Biochemist: An arginine on a helix, with an aspartate one turn away, marks this site on Cys-tRNA(Pro)/Cys-tRNA(Cys) deacylase. The binder is a nanobody, numbered sequentially along its chain.

Target: MAKKGGARGGRGPSAGGGPTTAATMALAAAGVQFTPHSYVHDDSVTDFGAEAARELGLPAERVFKTLMVETDAGLGVGIVPVSDQLDLKALAASLGAKKAAMADRALAERKSGYVVGGISPIGQKTPVATVLDDSALAFDTILVSGGRRGFDVELAPTDLLRVVGGHAAPIRRAR

Starting nanobody: DVQLQASGGGSVQAGGSLRLSCVASQNISDFLWMGWYRQVPGSQRERVALIYGDKTYYAGSVEGRFTISRDNAKNSIYLQMNNLKPEDSAVYYCRAYSKNDYWGQGTQVTVSS

The predicted pose of the binder on its target:
Amino acid sequence: MAKKGGARGGRGPSAGGGPTTAATMALAAAGVQFTPHSYVHDDSVTDFGAEAARELGLPAERVFKTLMVETDAGLGVGIVPVSDQLDLKALAASLGAKKAAMADRALAERKSGYVVGGISPIGQKTPVATVLDDSALAFDTILVSGGRRGFDVELAPTDLLRVVGGHAAPIRRAR
Amino acid sequence: DVQLQASGGGSVQAGGSLRLSCVASQNISDFLWMGWYRQVPGSQRERVALIYGDKTYYAGSVEGRFTISRDNAKNSIYLQMNNLKPEDSAVYYCRAYSKNDYWGQGTQVTVSS
Repeated sequence: MAKKGGARGGRGPSAGGGPTTAATMALAAAGVQFTPHSYVHDDSVTDFGAEAARELGLPAERVFKTLMVETDAGLGVGIVPVSDQLDLKALAASLGAKKAAMADRALAERKSGYVVGGISPIGQKTPVATVLDDSALAFDTILVSGGRRGFDVELAPTDLLRVVGGHAAPIRRAR
Repeated sequence: DVQLQASGGGSVQAGGSLRLSCVASQNISDFLWMGWYRQVPGSQRERVALIYGDKTYYAGSVEGRFTISRDNAKNSIYLQMNNLKPEDSAVYYCRAYSKNDYWGQGTQVTVSS
């Protein structure tokens, strides 16, 4: 036992361990298998996606960040690799909207029910239209936030799409 | 209710080929995506190939050997499997998704040395 063995019970039906969040509960309810990944978050770090990829020792192309946007048709979510940026014009087009802008942090936290750095696309308080960058489909599994800082879940991208009711489109832009 | 009918399995020697077919009871253009999965007894189903829009995706273990294709007029997808290996032996399932997740019955593929 390295630091602290959490005495948390109530794990989901999948591969075990990790905290219980709105995201893990939604995955369990949907019968989706996932692998939890935890790391110690450094409170001085603000590039949360880069931290996750580095601390987990995983390729940045397999670790995805969840970005909330405002469009002329309402709120939306874009999910892109931490190694890339969200193409706002492409996201707007994939949502049938004319334009999109990054949502304010307070709005993103209020609507998702999560805190920035731990926003999961899964189990959001207010369901919103969700687009996954199609690069995810090249992998058997990808990582997204598990609903708190220092916690990711690994799952099949088609299972992610099913759980969030989303679709895939080319919405990334290289850094 | 959507029905998916998978067929084309069989026994073949290593290095051989098979073509699987999956016929849907509705227009396949109505699905967001379709794909092929396989399962060995005692294991979970694993993705083999996926069609999403105009793009295709493959598991690393089959890339370059297997080809998924679609024929909208026949409401079908196919899996052409070339250079088959004993580790490709499994029950193969087709899958389609829109609002609901649909699975076909499996078709057995057996590759002998």

Structural biologist: Every structure and binding effect here is computed, not measured.

Biochemist: The first round makes W33→E in the binder's CDR1 and Y57→H in CDR2. W33 rests against target T158, and Y57 against target L137 and A138. Stronger or weaker?

Structural biologist: Much weaker, by prediction, with no reliable pose. Greater polarity may suit these contacts poorly, but either substitution could be responsible.

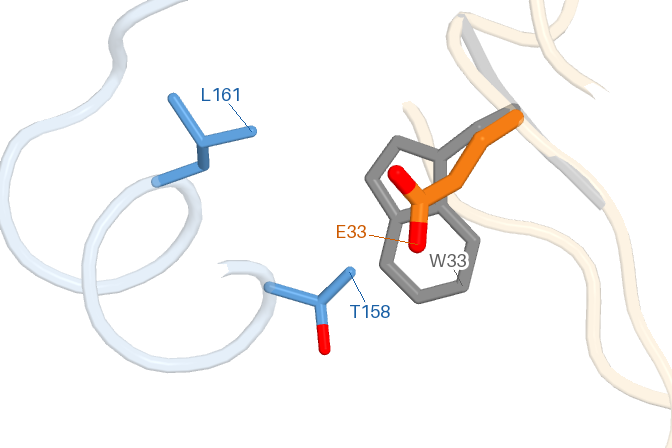
W33→E overlaid on the earlier pose near T158 and L161, with the old side chain gray, the new one orange and target residues blue. In every panel, a dashed line is a polar contact in that particular model; the text counts only contacts that most of the models share.

Biochemist: Binder Y52, in CDR2, touches target L137 and A168 and hydrogen-bonds to the A168 backbone. Do Y52→F and Y57→F give a firmer hold?

Structural biologist: No, a far looser one is predicted, without a convincing pose. Both rings remain, so at least one hydroxyl probably matters.

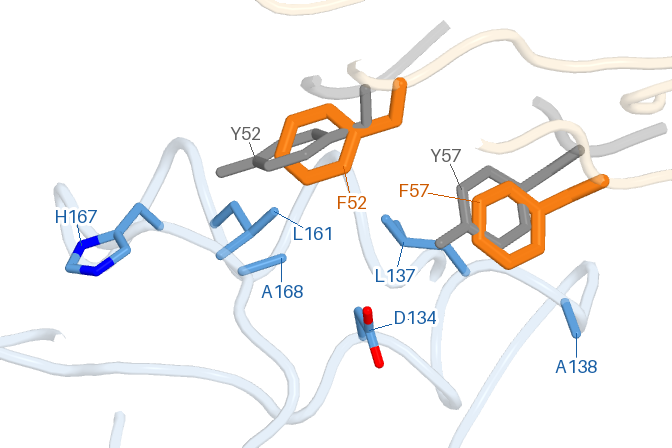
Y52→F and Y57→F near target D134, L137, A138 and A168.

Biochemist: Should I worry about W33→I alone, replacing the ring against target T158?

Structural biologist: Yes, predicted binding falls sharply and the placement is uncertain. In this design, the pose may depend on tryptophan's broad surface.

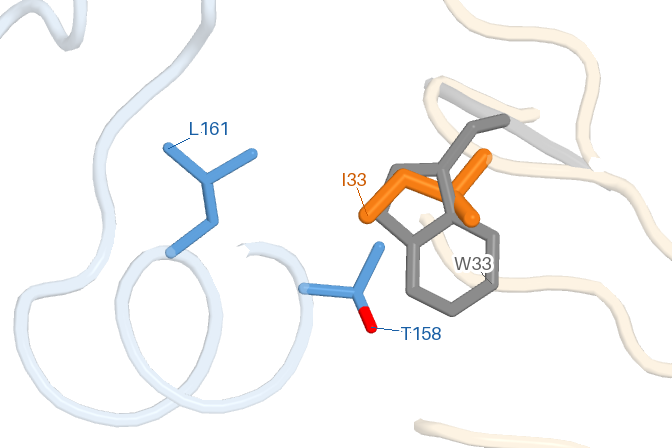
W33→I overlaid on the earlier pose near target T158 and L161.

Biochemist: Binder D101, in CDR3, forms a salt bridge with the target's arginine, R162. Does D101→N, with Y52→D beside target L137, stick better?

Structural biologist: No, it is modelled as far worse, with no dependable pose. Neutralizing the bridge and putting charge against a leucine could each be costly.

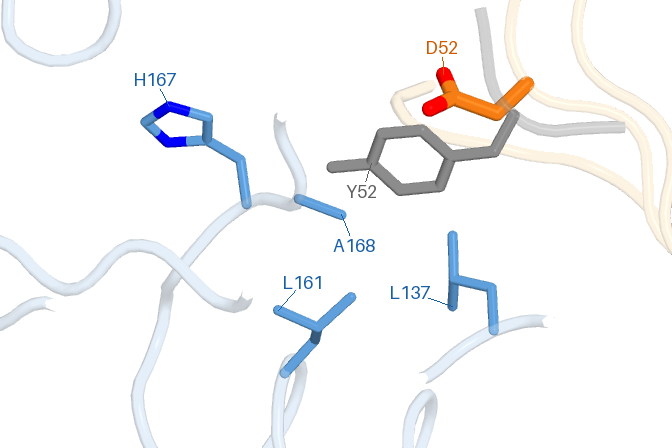
Y52→D overlaid on the earlier pose near target L137 and A168.

Biochemist: Binder R95, in CDR3, pairs with target D159 and lies near the like-charged R162. R95→K with Y52→V would impair recognition. True?

Structural biologist: True, severely, in the prediction; no pose is trustworthy. Lysine keeps the charge with less reach, while valine gives up both ring and hydroxyl. Their effects cannot be separated.

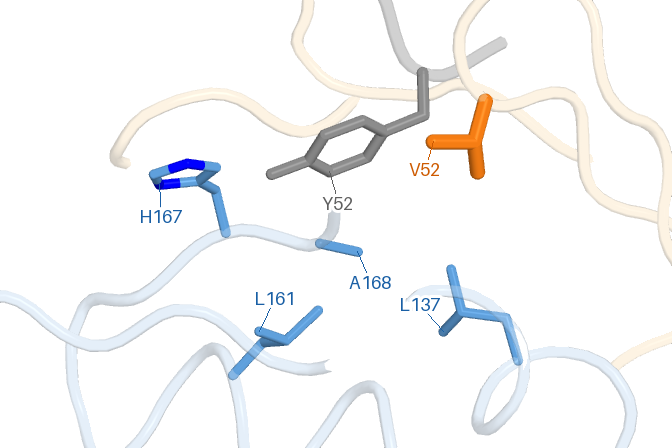
Y52→V near target L137, L161, H167 and A168.

Biochemist: Are Y52→K and Y57→F, both beside target L137, stronger or weaker than the current lead?

Structural biologist: Predicted to be far weaker, and not placed reliably. A flexible, charged chain may be a poor stand-in for a flat ring, though Y57 changes too.

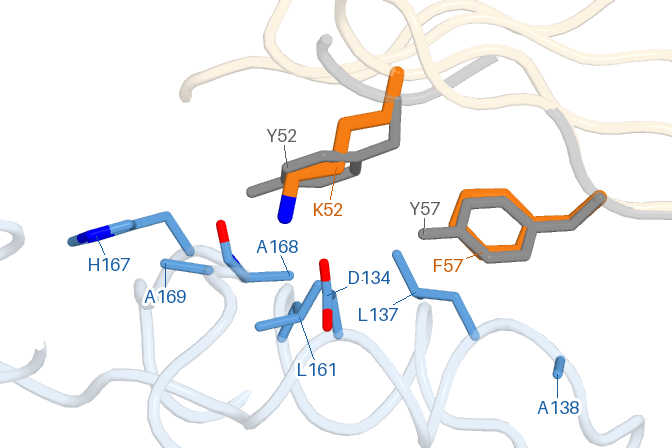
Y52→K and Y57→F overlaid on the earlier pose near target D134, L137 and A168.

Biochemist: Do W33→L, at target T158, and Y52→S, at target L137 and A168, tighten the grip?

Structural biologist: No, the computed grip is much looser and the pose unresolved. Both side chains shrink, probably leaving too little surface against the target. The starting design remains the current lead.

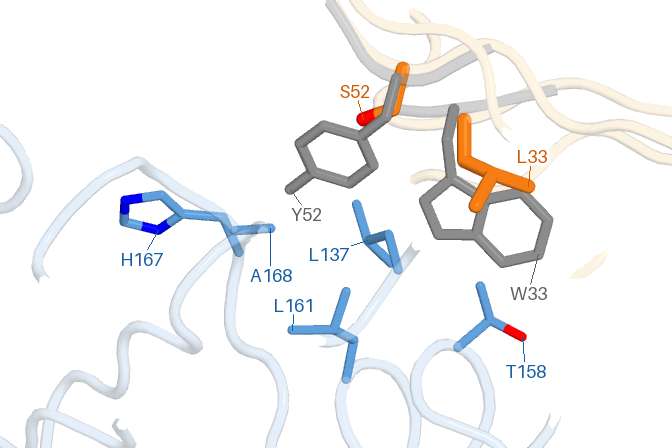
Y52→S and W33→L overlaid on the earlier pose near target L137, T158 and A168.

Biochemist: In CDR1, S29 has no lasting target contact and L32 leans on target H167. Might S29→L with L32→Q wreck binding?

Structural biologist: No, binding is predicted to improve, and this becomes the current lead. Q32 hydrogen-bonds to the backbone of target G166, which a leucine side chain cannot do. L29 still makes no regular contact, so the amide is the likelier cause, though unproven.

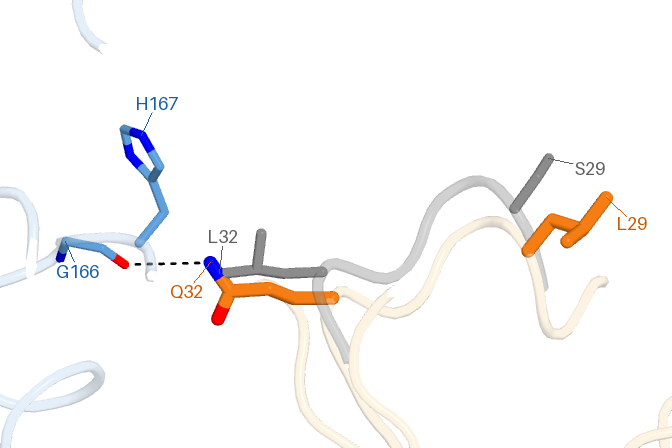
L32→Q and S29→L, with target G166 and H167.

Biochemist: Now W33→I, at target T158, comes with T56→V, at a CDR2 position without stable target contact. Does that stick better?

Structural biologist: Yes, predicted binding improves, and both substitutions carry forward. I33 touches target L137 as well as T158, while V56 still lacks a partner. Q32 moves its hydrogen bond to the target's A168 backbone, Y52 gains one to target D134, and binder L50 loses its packing. Isoleucine alone fares badly in the starting design, so its value apparently depends on the accompanying changes.

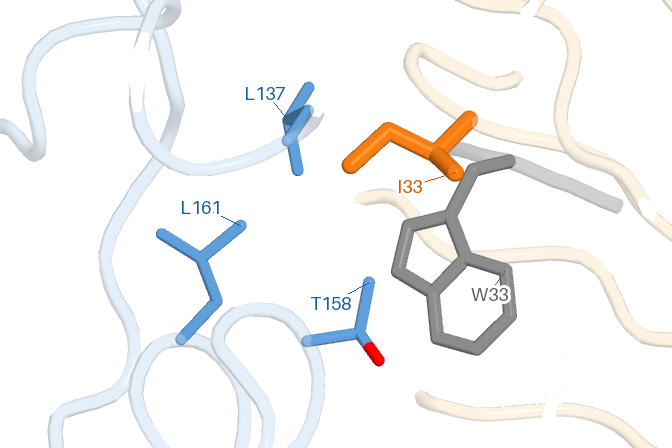
W33→I near target L137, T158 and L161.

Biochemist: Binder Y97, in CDR3, lies against target L161 and R162 and hydrogen-bonds to the L161 and G166 backbones. Y97→N with Y52→V, beside target D134, would impair recognition. True?

Structural biologist: True, the predicted loss is large, with no credible pose. Each tyrosine combines packing with hydrogen bonding, which these shorter residues probably cannot reproduce.

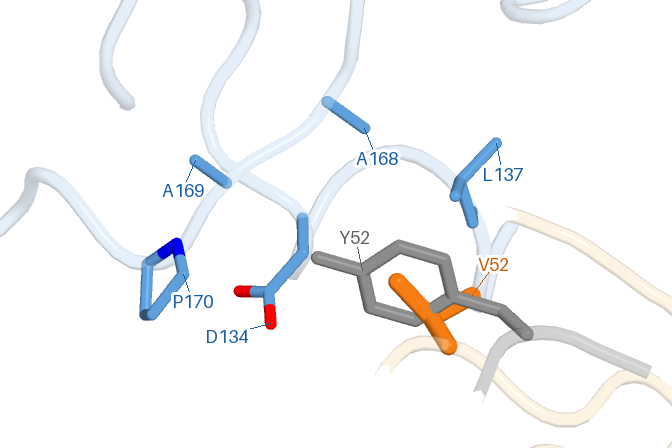
Y52→V near target D134, L137 and A168.

Biochemist: Y52→F and D101→G alter the partners of target D134 and R162. Stronger or weaker?

Structural biologist: Far weaker, as modelled. F52 keeps the packing but cannot hydrogen-bond to D134, and G101 only grazes R162, without a salt bridge. Framework R47 also loses its bond to the target's L137 backbone. The missing polar links are the likely cost, in unknown shares.

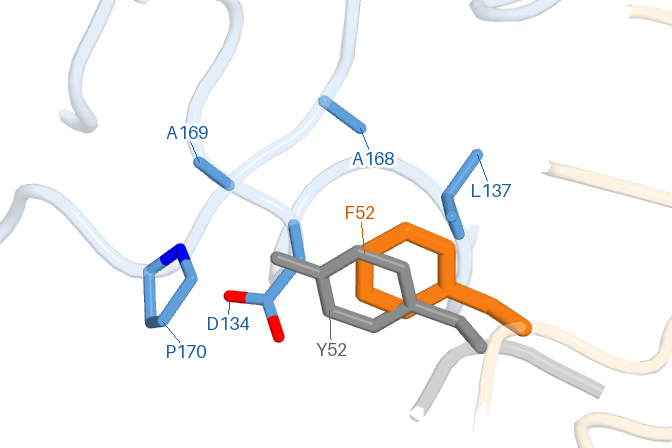
Y52→F near target D134, L137 and A168.

Biochemist: I33 touches target L137 and T158. Does reverting it, I33→W, hold the target more firmly?

Structural biologist: No, less firmly, by prediction. Tryptophan touches only T158, and Q32 loses its hold on target H167 and A168, while Y52 regains the A168 backbone. This isolates a benefit of isoleucine in this background, probably because it lets Q32 settle against the strand.

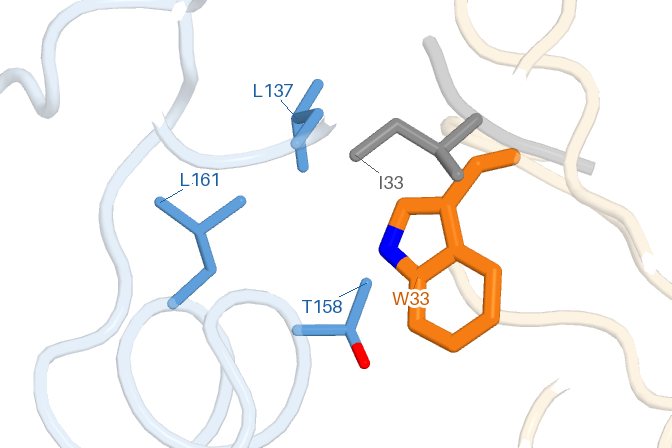
I33→W near target L137, T158 and L161.

Biochemist: Should I worry about I33→F at that same spot, with M34→I, a CDR1 position lacking consistent target contact?

Structural biologist: Yes, binding is expected to worsen. F33 misses target L137, Q32 leaves A168, and Y52 trades D134 for the A168 backbone. I34 gains no contact. The resemblance to tryptophan suggests the ring is responsible, though I34 could contribute.

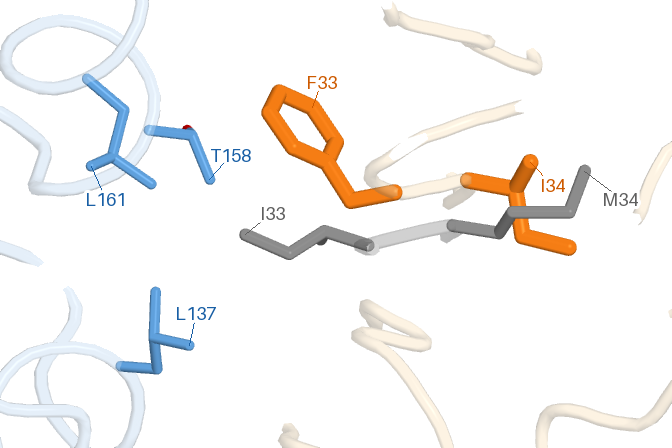
I33→F and M34→I, with target L137, T158 and L161.

Biochemist: Binder Q32 touches target H167 and A168 and bonds to the A168 backbone. Does Q32→K with I33→F stick better?

Structural biologist: No, predicted binding is far worse. K32 bonds to the target's G166 backbone instead, F33 touches only T158, and Y52 loses D134. Lysine can only donate hydrogen bonds, whereas glutamine also accepts them, which may better suit this strand. F33 may share the blame.

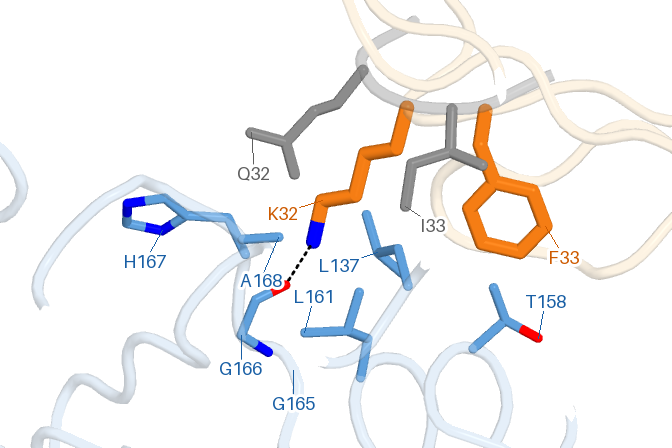
Q32→K and I33→F near target L137, T158, G166 and A168.

Biochemist: I33→F with Y97→N, replacing the ring against target L161 and R162, would impair recognition. True?

Structural biologist: True, and the computed drop is large. N97 hardly reaches R162 and loses the backbone bonds, while F33 again accompanies Q32's departure from A168. Asparagine is probably too short, although this pair does not isolate it.

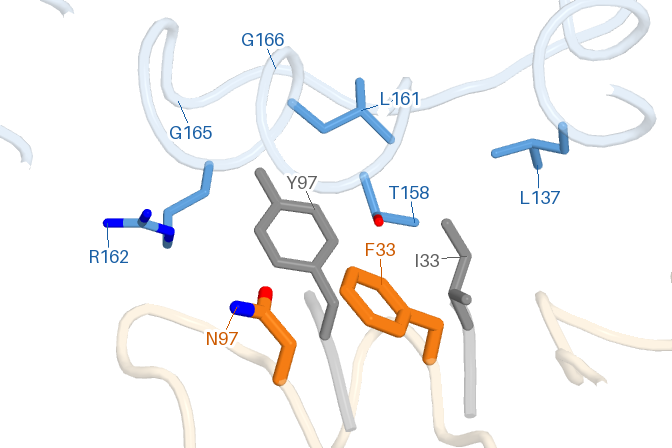
Y97→N and I33→F near target T158, L161, R162 and G166.

Biochemist: Binder Q32 and Y52 both touch target A168. Is Q32→R with Y52→T stronger or weaker?

Structural biologist: Predicted to be much weaker, without a settled pose. Arginine may crowd the strand, and threonine probably cannot put its hydroxyl within reach of target D134.

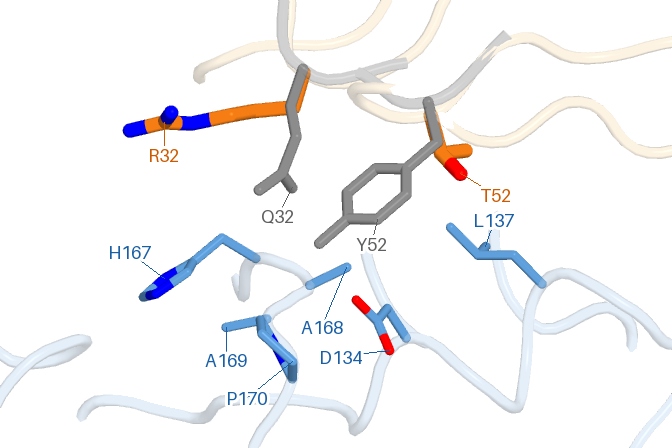
Q32→R and Y52→T overlaid on the earlier pose near target D134, H167 and A168.

Biochemist: Binder D30, in CDR1, has no persistent target contact. Does D30→S give a firmer hold?

Structural biologist: Yes, firmer in the prediction, so it becomes the current lead. S30 has no partner either. Binder R95 and Y97 now touch target T158, while I33 and binder Y37 lose it, and Q32 loses H167. The effect seems indirect, and the contacts do not explain it.

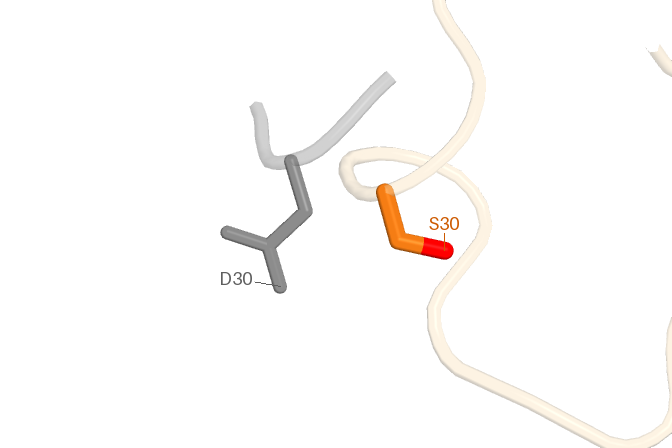
D30→S, with no target residue close enough to draw.

Biochemist: Y57 lies on target L137 and A138, and Y97 spans T158, L161 and R162, with its backbone bonds. Should I worry about Y57→F with Y97→W?

Structural biologist: Yes, predicted binding is far worse. F57 keeps its packing. W97 touches L161, R162 and G166 but loses T158 and the backbone bonds, and Y52 loses D134. A new salt bridge from binder K55 to D134 does not compensate. Y97's hydroxyl is a plausible loss, but neither substitution is isolated.

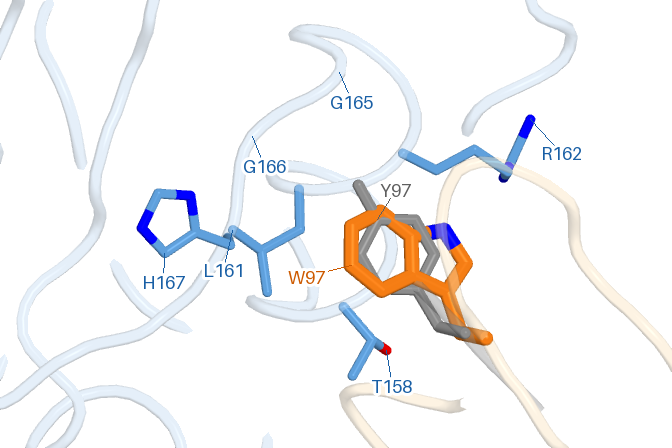
Y97→W near target T158, L161, R162 and G166.

Biochemist: Which design comes out best overall?

Structural biologist: The one carrying S29→L, D30→S, L32→Q, W33→I and T56→V. It is predicted to bind far better than the start, with a confidently modelled interface.

Final nanobody: DVQLQASGGGSVQAGGSLRLSCVASQNILSFQIMGWYRQVPGSQRERVALIYGDKVYYAGSVEGRFTISRDNAKNSIYLQMNNLKPEDSAVYYCRAYSKNDYWGQGTQVTVSS

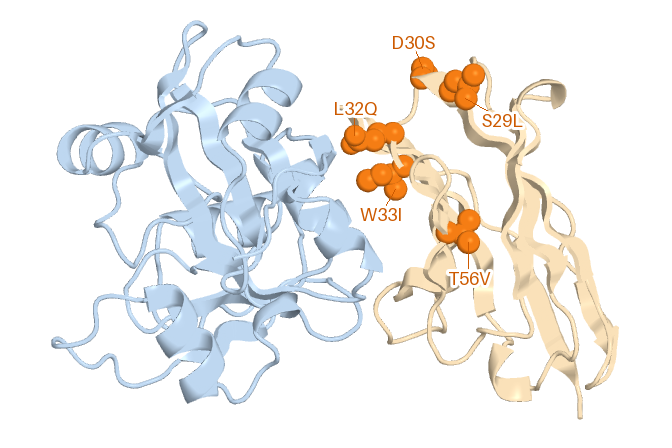
The whole final complex, with the target pale blue, the binder pale orange and side chains that differ from the start as orange spheres.

Biochemist: So what does this target want from a binder?

Structural biologist: The predictions favor tyrosines that both pack and hydrogen-bond: Y52 against target D134, L137 and A168, and Y97 against L161, R162 and the nearby backbone. Y57 covers target L137 and A138. Charged partners surround them, with binder R47 meeting target D140, R95 meeting D159, and D101 meeting R162.

In CDR1, they favor a neutral amide at 32 for the target's A168 backbone, a branched aliphatic residue at 33 for L137, and serine over aspartate at 30. The preference at 33 appears only with L29, Q32 and V56 present; there, avoid aromatic rings. The predictions also discourage positive charge at 32 and replacing those tyrosines, R95 or D101, although all of those warnings rest on paired substitutions.